The target is phosphoglycolate phosphatase from Aquificota.

Target sequence: MKAIIFDVDGVIVDVRESYHYAIKETAEFFLGQDVPVSVVKEIKFKKAINNDWDVTYEVIKEFGGEVEYSELVEKFTEIYEKLKYREKQLLSVEFFKELKSSGVPLGIVTGRPKGDLEFVLNRFNLRDFFDVTVDEDDVVDKNLRKPHPFPLHMCMESLGADMGIYVGDNNADREMVYFYRKIYGKPMKFVHFKRVVDIEVPADFETQSEEELKSFLLGEASRNLEGERVYLP

Starting nanobody, numbered sequentially along the chain: QVQLVESGGGLVQAGGSLRLSCGASGTISRIDIMGWYRQASGKQRELVASISSSGSTLYADSVKGRFTISRDNAKNTVYLQMNSLKPEDTAVYYCKADELTNGGEIDYWGQGTQVTVSS

A model of the two together, with the target as the first chain:
Amino acid sequence: MKAIIFDVDGVIVDVRESYHYAIKETAEFFLGQDVPVSVVKEIKFKKAINNDWDVTYEVIKEFGGEVEYSELVEKFTEIYEKLKYREKQLLSVEFFKELKSSGVPLGIVTGRPKGDLEFVLNRFNLRDFFDVTVDEDDVVDKNLRKPHPFPLHMCMESLGADMGIYVGDNNADREMVYFYRKIYGKPMKFVHFKRVVDIEVPADFETQSEEELKSFLLGEASRNLEGERVYLP
Amino acid sequence: QVQLVESGGGLVQAGGSLRLSCGASGTISRIDIMGWYRQASGKQRELVASISSSGSTLYADSVKGRFTISRDNAKNTVYLQMNSLKPEDTAVYYCKADELTNGGEIDYWGQGTQVTVSS
């Protein structure tokens, strides 16, 4: 059975005015100097760091600063609570309604903590479309988090799926899909939704358009539902 | 074509250390993932550790905390520092490089280097 699994940040939700600025503002607080958001994006996406606290730590370190990790997390959380209301929906309710009507299971695999995931699912009325969600808090062993394929494996096993499509926006997503195929040995396509993060990532399909993404995913769902039926001539 | 050259294998006492290295040569413009696999006599080849061009790492549970993978992107060279070696680490160790492509990947394998851990 085929499933469709989504990342959240850069796929469902535009976080350029929230998480990216939370990293910037937290780093500036501890450094006492300006940190361009372009530097934040470079470090996050070039180094494929999925956890934004770790990105913030790396930014501070690259600027010659030091911080206790717990103090960083506390300050970041304070700032993000103010910025999270800037987040904008990238994939519409109608997009998910059409996918759900195809009968294919939908899931989420995200680096968001549970509270931050719940915030966007409730705010955008998306909760009921997803049969399974795997957030950062669901993966207790830090070494098993994205780009490790374990979160994707958890999601797929909970959905009862043996093949799927992962929709992501960056290198950590592509690497997770690569390792999923190599470690768990099951088919997985990577779809690069290049809507807000403009980087080159090898993919089975790439688009900037919600409509093209929908058409591709529905086409894949059709093939799954038709299966390998034997037609008598 | 990419050619992979391993070095650093050998015989070592249990509890000892070895460092493996593997260089990629030839047409190497887009090697995305490098790593080490091992195959003990009579067993399937298994992943030991991998590292991406961005530095993301993955380790088999059996080696976590004992082995460290690292990479020099300028030289397309991968290293495996193996500490606290156990007899069960005895295997042929293979370097692997993967070029990620649209719709899949292209794999390159080294010829392997023997690691033997005596008890």
């Amino acid at each position: 059975m085929k499933a469709i699994i989504f990342d959240v940040d850069g796929v469902i939700v535009d976080v350029r005015e929230s998480y990216h600025y939370a990293i910037k503002e937290t780093a500036e607080f501890f450094l006492g100097q300006d940190v361009p958001v372009s530097v934040v994006k470079e470090i996050k996406f070039k180094k494929a760091i999925n956890n934004d606290w770790d990105v913030t730590y790396e930014v501070i370190k690259e600027f010659g600063g030091e911080v206790e990790y717990s103090e960083l997390v506390e300050k970041f959380t304070e700032i993000y609570e103010k910025l999270k209301y800037r987040e904008k929906q990238l994939l519409s309710v109608e997009f998910f309604k059409e996918l759900k009507s195809s009968g294919v299971p939908l899931g989420i695999v995200t680096g968001r903590p549970k509270g931050d995931l719940e915030f966007v699912l409730n705010r955008f009325n998306l909760r009921d479309f997803f049969d399974v969600t795997v957030d950062e808090d669901d993966v207790v062993d830090k070494n098993l988090r994205k780009p490790h394929p374990f979160p994707l494996h958890m999601c797929m096993e909970s959905l009862g799926a043996d093949m799927g499509i992962y929709v992501g926006d960056n290198n950590a997503d592509r690497e997770m899909v690569y390792f999923y195929r190599k470690i768990y040995g099951k088919p997985m396509k990577f779809v690069h939704f290049k809507r807000v993060v403009d980087i080159e990532v090898p993919a089975d399909f790439e688009t900037q358009s919600e409509e093209e993404l929908k058409s591709f995913l529905l086409g894949e769902a059709s093939r799954n539902l038709e299966g390998e039926r034997v037609y008598l001539p | 074509q990419v050619q992979l050259v391993e070095s650093g294998g050998g015989l070592v006492q249990a509890g000892g250390s070895l460092r493996l290295s593997c260089g990629a040569s030839g047409t190497i413009s887009r090697i995305d993932i490098m790593g080490w696999y091992r195959q003990a006599s009579g067993k399937q080849r298994e992943l030991v550790a991998s590292i991406s061009s961005s530095g993301s790492t993955l380790y088999a549970d059996s080696v976590k905390g004992r082995f460290t993978i690292s990479r020099d992107n300028a030289k397309n060279t991968v290293y495996l520092q193996m500490n606290s070696l156990k007899p069960e680490d005895t295997a042929v160790y293979y370097c692997k490089a993967d070029e990620l492509t649209n719709g899949g990947e292209i794999d390159y394998w080294g010829q392997g280097t023997q690691v033997t851990v005596s008890s």

Every structure and every effect on binding here comes from computation, not experiment.

## Round 1

Is the S56G+D98E variant predicted to bind more strongly or more weakly than the starting design? More strongly.

In CDR2, S56 rests against target P147, which glycine only grazes. In CDR3, the longer E98 keeps aspartate's hydrogen bond to target Y178. Binder R30 and S53 gain hydrogen bonds to target N171 and E175, suggesting a better seating, though neither swap can claim it alone. This variant becomes the reference.

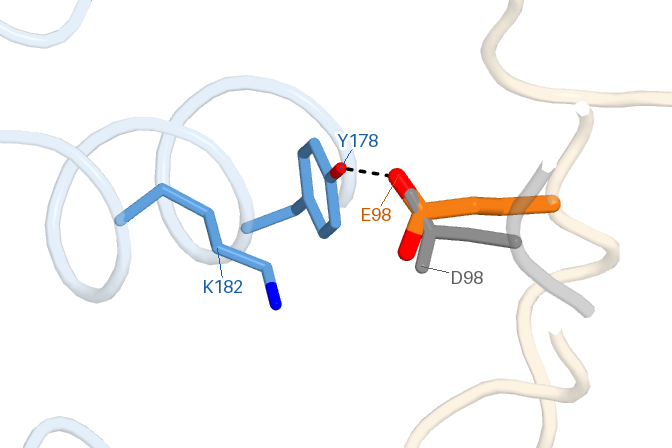
D98E beside target Y178 and K182, with the old side chain gray, the new one orange and target residues blue. These views use one predicted model apiece and draw its polar contacts as dashes; a bond that most other predictions lack is treated as absent in the text.

## Round 2

If L100E+N102H were made, would you expect a stronger or weaker binder? Far weaker.

In the reference's CDR3, L100 lies against target R174, Y178 and P202, and N102 hydrogen-bonds to the backbone of target A203. The variant cannot be placed reliably. Burying a charge or losing that bond could each be responsible, and both swaps are dropped.

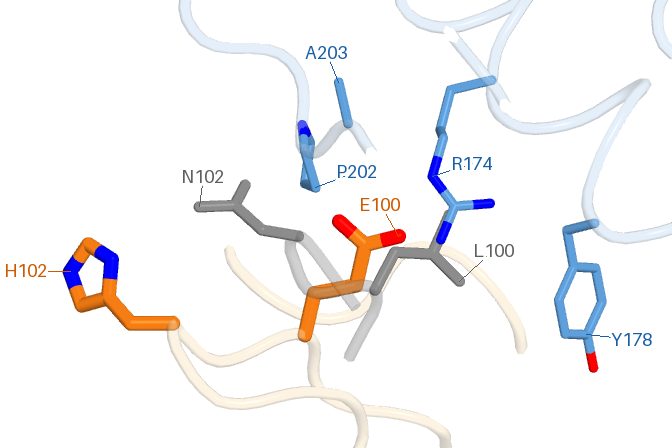
L100E+N102H laid onto the earlier design's pose, near target R174, Y178, P202 and A203.

## Round 3

Predicted gain, loss or no change from L100F? Essentially no change.

Phenylalanine keeps leucine's neighbors and also reaches target E175, while binder E105 trades its salt bridge to target K182 for ones to R174 and R181. The site seems to accept a larger hydrophobic group without rewarding it. Leucine stays.

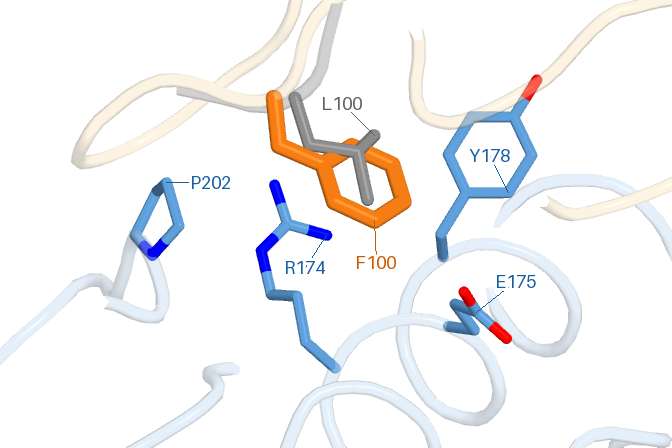
L100F among target R174, E175, Y178 and P202.

## Round 4

What does I33S+S53K do to predicted affinity? It reduces it sharply.

I33, in CDR1, sits against the rings of target Y178 and F179, and S53, in CDR2, hydrogen-bonds to target E175. With both replaced, no dependable binding pose emerges. This round cannot divide the blame, and the reference stands.

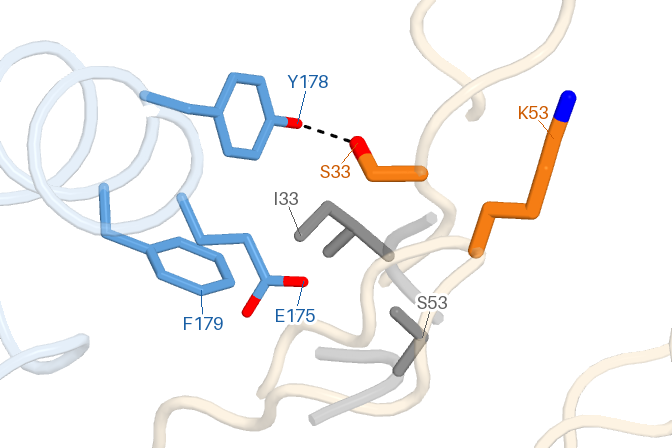
I33S+S53K near target E175, Y178 and F179.

## Round 5

How does S54N+N102Q fare against the reference in the prediction? Far worse.

Binder S54 touches target A48 and hydrogen-bonds to E175, while binder N102 bonds to the target backbone at A203. Both replacements are polar but longer, which may spoil bonds that need a precise reach. With no trustworthy pose, that remains a guess. Neither is kept.

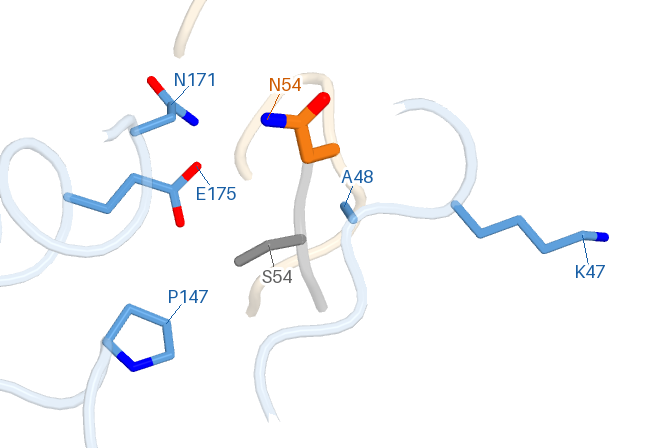
S54N near target K47, A48, P147, N171 and E175.

## Round 6

Is I33S alone predicted to bind more tightly or more loosely than the reference? Much more loosely.

This swap is enough to leave the complex without a convincing pose. A small, polar serine presumably cannot cover target Y178 and F179 as the branched, hydrophobic isoleucine does. I33 stays.

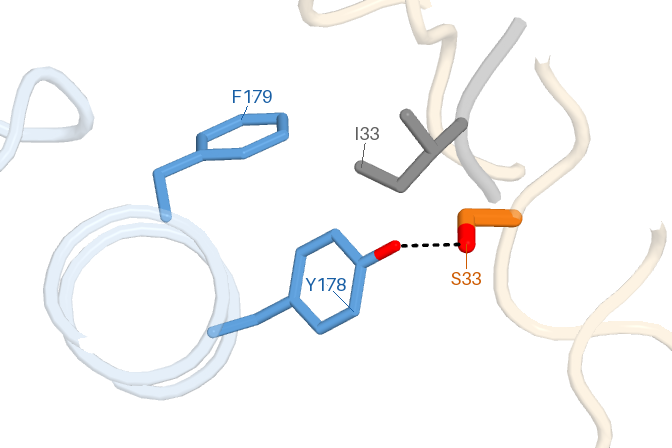
I33S beside target Y178 and F179.

## Round 7

Is N102K a stronger or weaker binder in the model? Much weaker.

Asparagine's hydrogen bond to the target's A203 backbone disappears, and lysine merely skims target P202, A203 and D204, forming no salt bridge with the aspartate. The short amide appears to fit this loop, which may also help explain rounds 2 and 5. N102 stays.

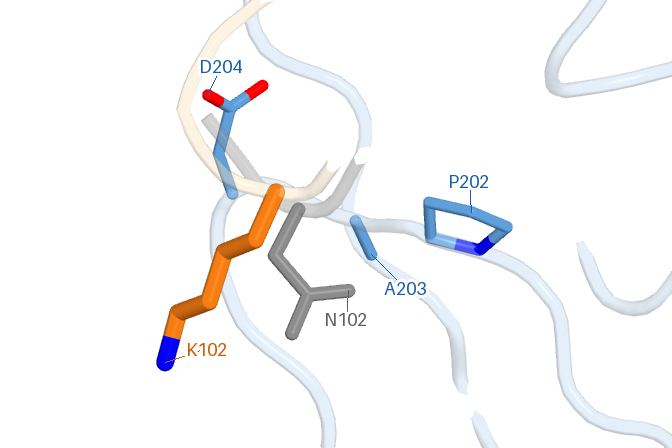
N102K beside target P202, A203 and D204.

## Round 8

Suppose we make T57G+L58F+G103A: should we expect stronger or weaker binding? Weaker.

In CDR2, L58 contacts target F179 and I183, but phenylalanine retains only I183. Binder positions 57 and 103 lose their faint contacts with target H148 and D204, respectively. A flat ring may fit less well than leucine, though the other swaps could contribute. All are discarded.

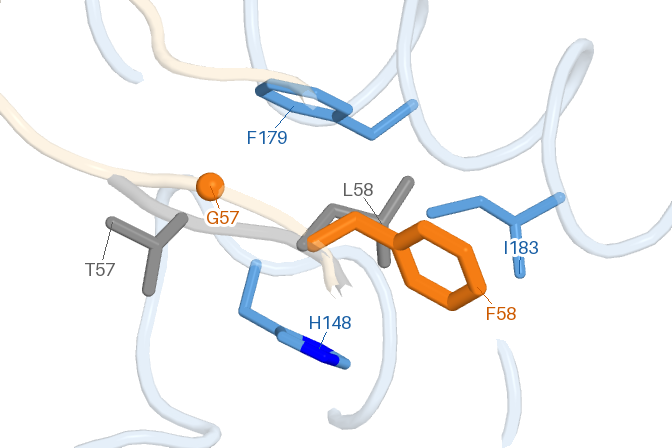
L58F and T57G near target H148, F179 and I183.

## Round 9

Does S54Y+L100F+G103L bring a predicted gain, a loss or no change? A large loss.

Binder Y54 touches target A48, N171 and E175 but lacks serine's hydrogen bond to E175. Binder L103 finds no lasting partner, and neighboring G104 loses its backbone bond to target R174. Since L100F alone was neutral, suspicion falls on the bulk added at 54 or 103. We keep the reference.

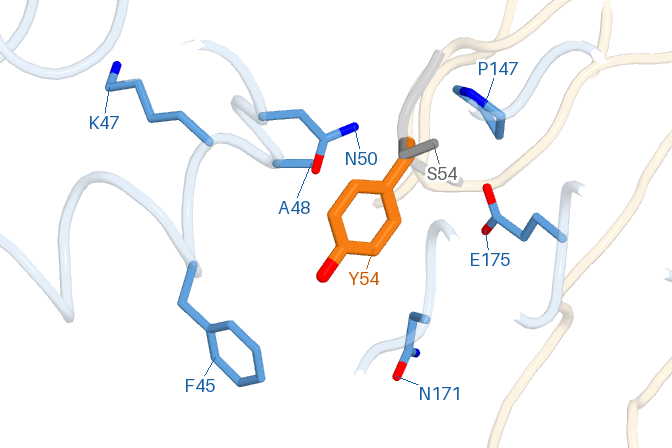
S54Y amid target residues including A48, N171 and E175.

## Round 10

What does S53K by itself do to computed affinity? It raises it.

Serine's hydrogen bond to target E175 goes, and lysine only brushes target K47 and E175, but binder S54 gains a backbone bond to E175. That bond, or a positive charge near the glutamate, may be the benefit. Round 4's loss now looks like the work of I33S. K53 joins the reference.

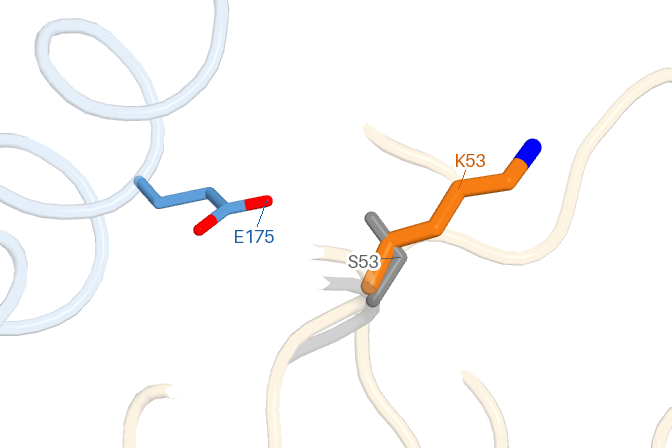
S53K beside target E175.

## Round 11

How does the prediction for T101M compare with the reference? It is worse.

This CDR3 position hydrogen-bonds to target R174 through its backbone, with either side chain, so the contacts do not explain the loss. Threonine's branching may help shape the loop in a way methionine cannot. The swap is dropped.

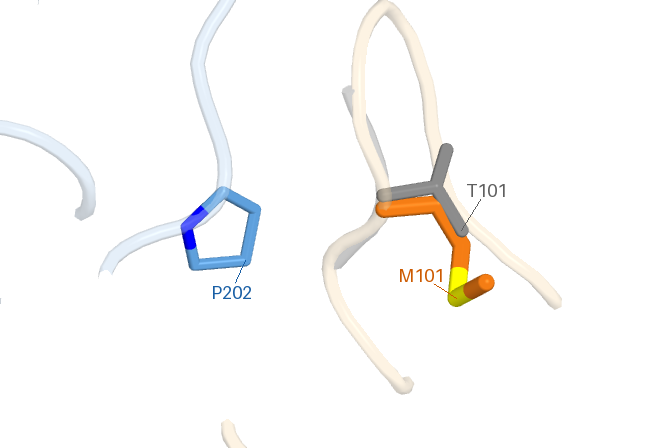
T101M near target P202.

## Round 12

Would S52R+L100Q+G103K be expected to hold the target more tightly or more loosely? Far more loosely.

In CDR2, S52 nestles against target E175 and F179, hydrogen-bonding to the glutamate. Binder L100 covers target R174 and Y178, and binder G103 lies near target R181 and D204. The variant yields no credible pose. Crowding at 52 or 103 and polarity at 100 are all plausible causes. Nothing carries forward.

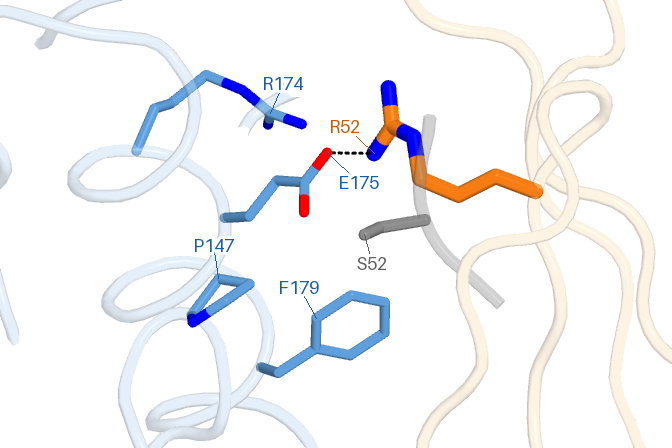
S52R near target P147, R174, E175 and F179.

## Round 13

Is R30K+E98V+T101I modelled as stronger or weaker than the reference? Stronger.

In CDR1, K30 gives up arginine's hydrogen bond to target N171. V98 still lies against target Y178, whose hydrogen bond now comes from binder K96 instead of E98, and K96 no longer sits close to the like-charged target K182. I101 keeps the backbone bond to target R174 and, like threonine, branches near the backbone.

Binder S50 and L58 also gain contacts with target F179 and P149, respectively. Snugger hydrophobic packing may explain the gain, but no swap is tested alone. All three enter the reference.

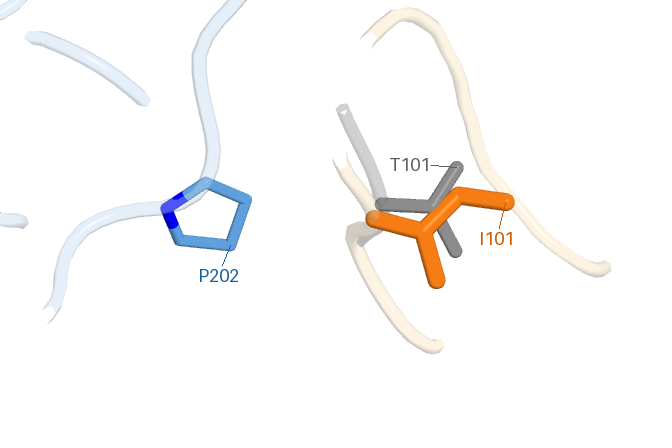
T101I near target P202.

## Round 14

With S52G+I101P in place, would you predict a stronger or weaker binder? A far weaker one.

Glycine lacks the hydroxyl with which S52 bonds to target E175, and scarcely reaches F179. With proline, which constrains the loop, position 101 loses its backbone bond to target R174, as does binder G104. The bond from binder K96 to target Y178 also goes. Either swap could be costly, and both are dropped.

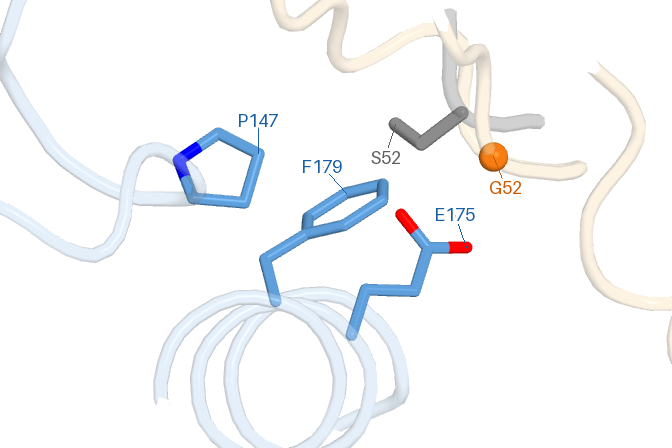
S52G near target P147, E175 and F179.

## Round 15

Gain, loss or no change in computed binding from I33L+S52T+L100H? A large loss.

Two swaps look mild, yet no reliable pose is found. L33 changes the shape presented to target Y178 and F179, T52 adds a methyl beside target E175, and H100 brings polarity to target R174 and Y178. We cannot tell which matters most. The reference is unchanged.

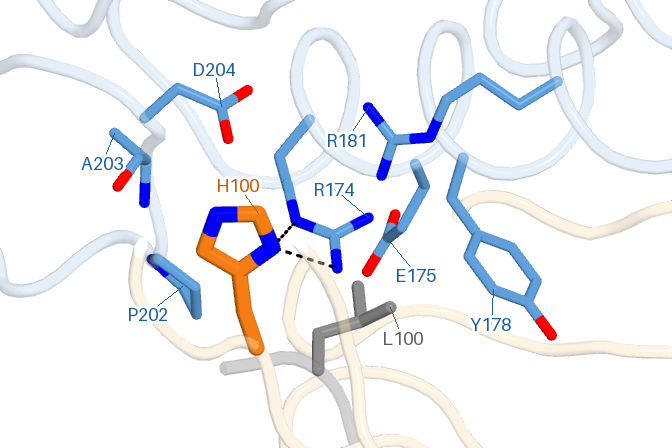
L100H amid target residues including R174, Y178 and P202.

## Round 16

What does L100F+G104E do to expected affinity? It lowers it.

F100 again extends to target E175 and P202, and E104 keeps glycine's backbone bond to target R174. Around them the bonds shift: binder I101 loses R174, K96 loses target Y178, and N102 meets target A203 through its backbone instead of its side chain. L100F was neutral on an earlier reference, so losing glycine's flexibility is the likelier cause. Neither swap is kept.

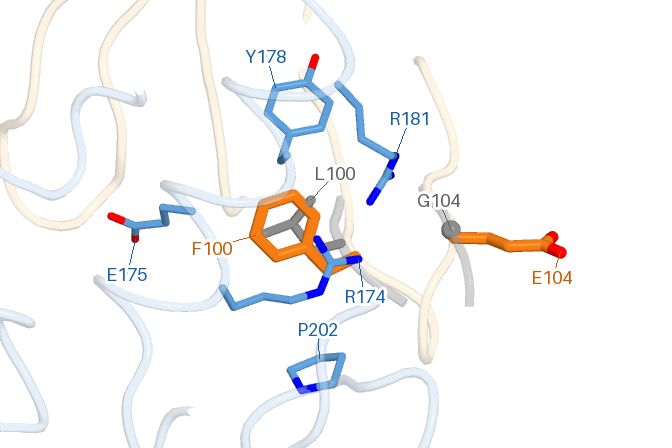
L100F+G104E near target R174, E175, Y178, R181 and P202.

## What the target wants

The best design is that of round 13, carrying R30K+S53K+S56G+D98V+T101I relative to the start. It is predicted to bind far better, with a confidently modelled interface.

Final sequence: QVQLVESGGGLVQAGGSLRLSCGASGTISKIDIMGWYRQASGKQRELVASISKSGGTLYADSVKGRFTISRDNAKNTVYLQMNSLKPEDTAVYYCKAVELINGGEIDYWGQGTQVTVSS

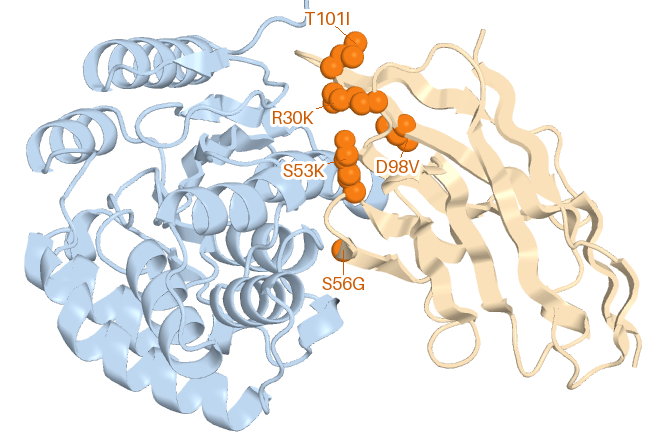
The final complex, with the target pale blue, the binder pale orange and side chains that differ from the start as orange spheres.

The predictions favor hydrophobic cover for the target helix bearing Y178, F179 and I183, supplied by binder I33, L58, V98 and L100. Position 100 also tolerates phenylalanine. Binder K96 adds a hydrogen bond to target Y178, and E105 a salt bridge to target K182.

Target E175 appears best served by small serines at binder 52 and 54, with lysine at 53. In CDR3, the predictions favor asparagine at 102 for the target's A203 backbone, threonine or isoleucine at 101, and glycines at 103 and 104, whose backbones bond to target A203 and R174.

Single swaps argue against serine at 33, methionine at 101 and lysine at 102. Less certainly, because the evidence comes from combined swaps, the predictions disfavor polar groups at 100, replacing either serine at 52 or 54, and adding side chains to those two glycines.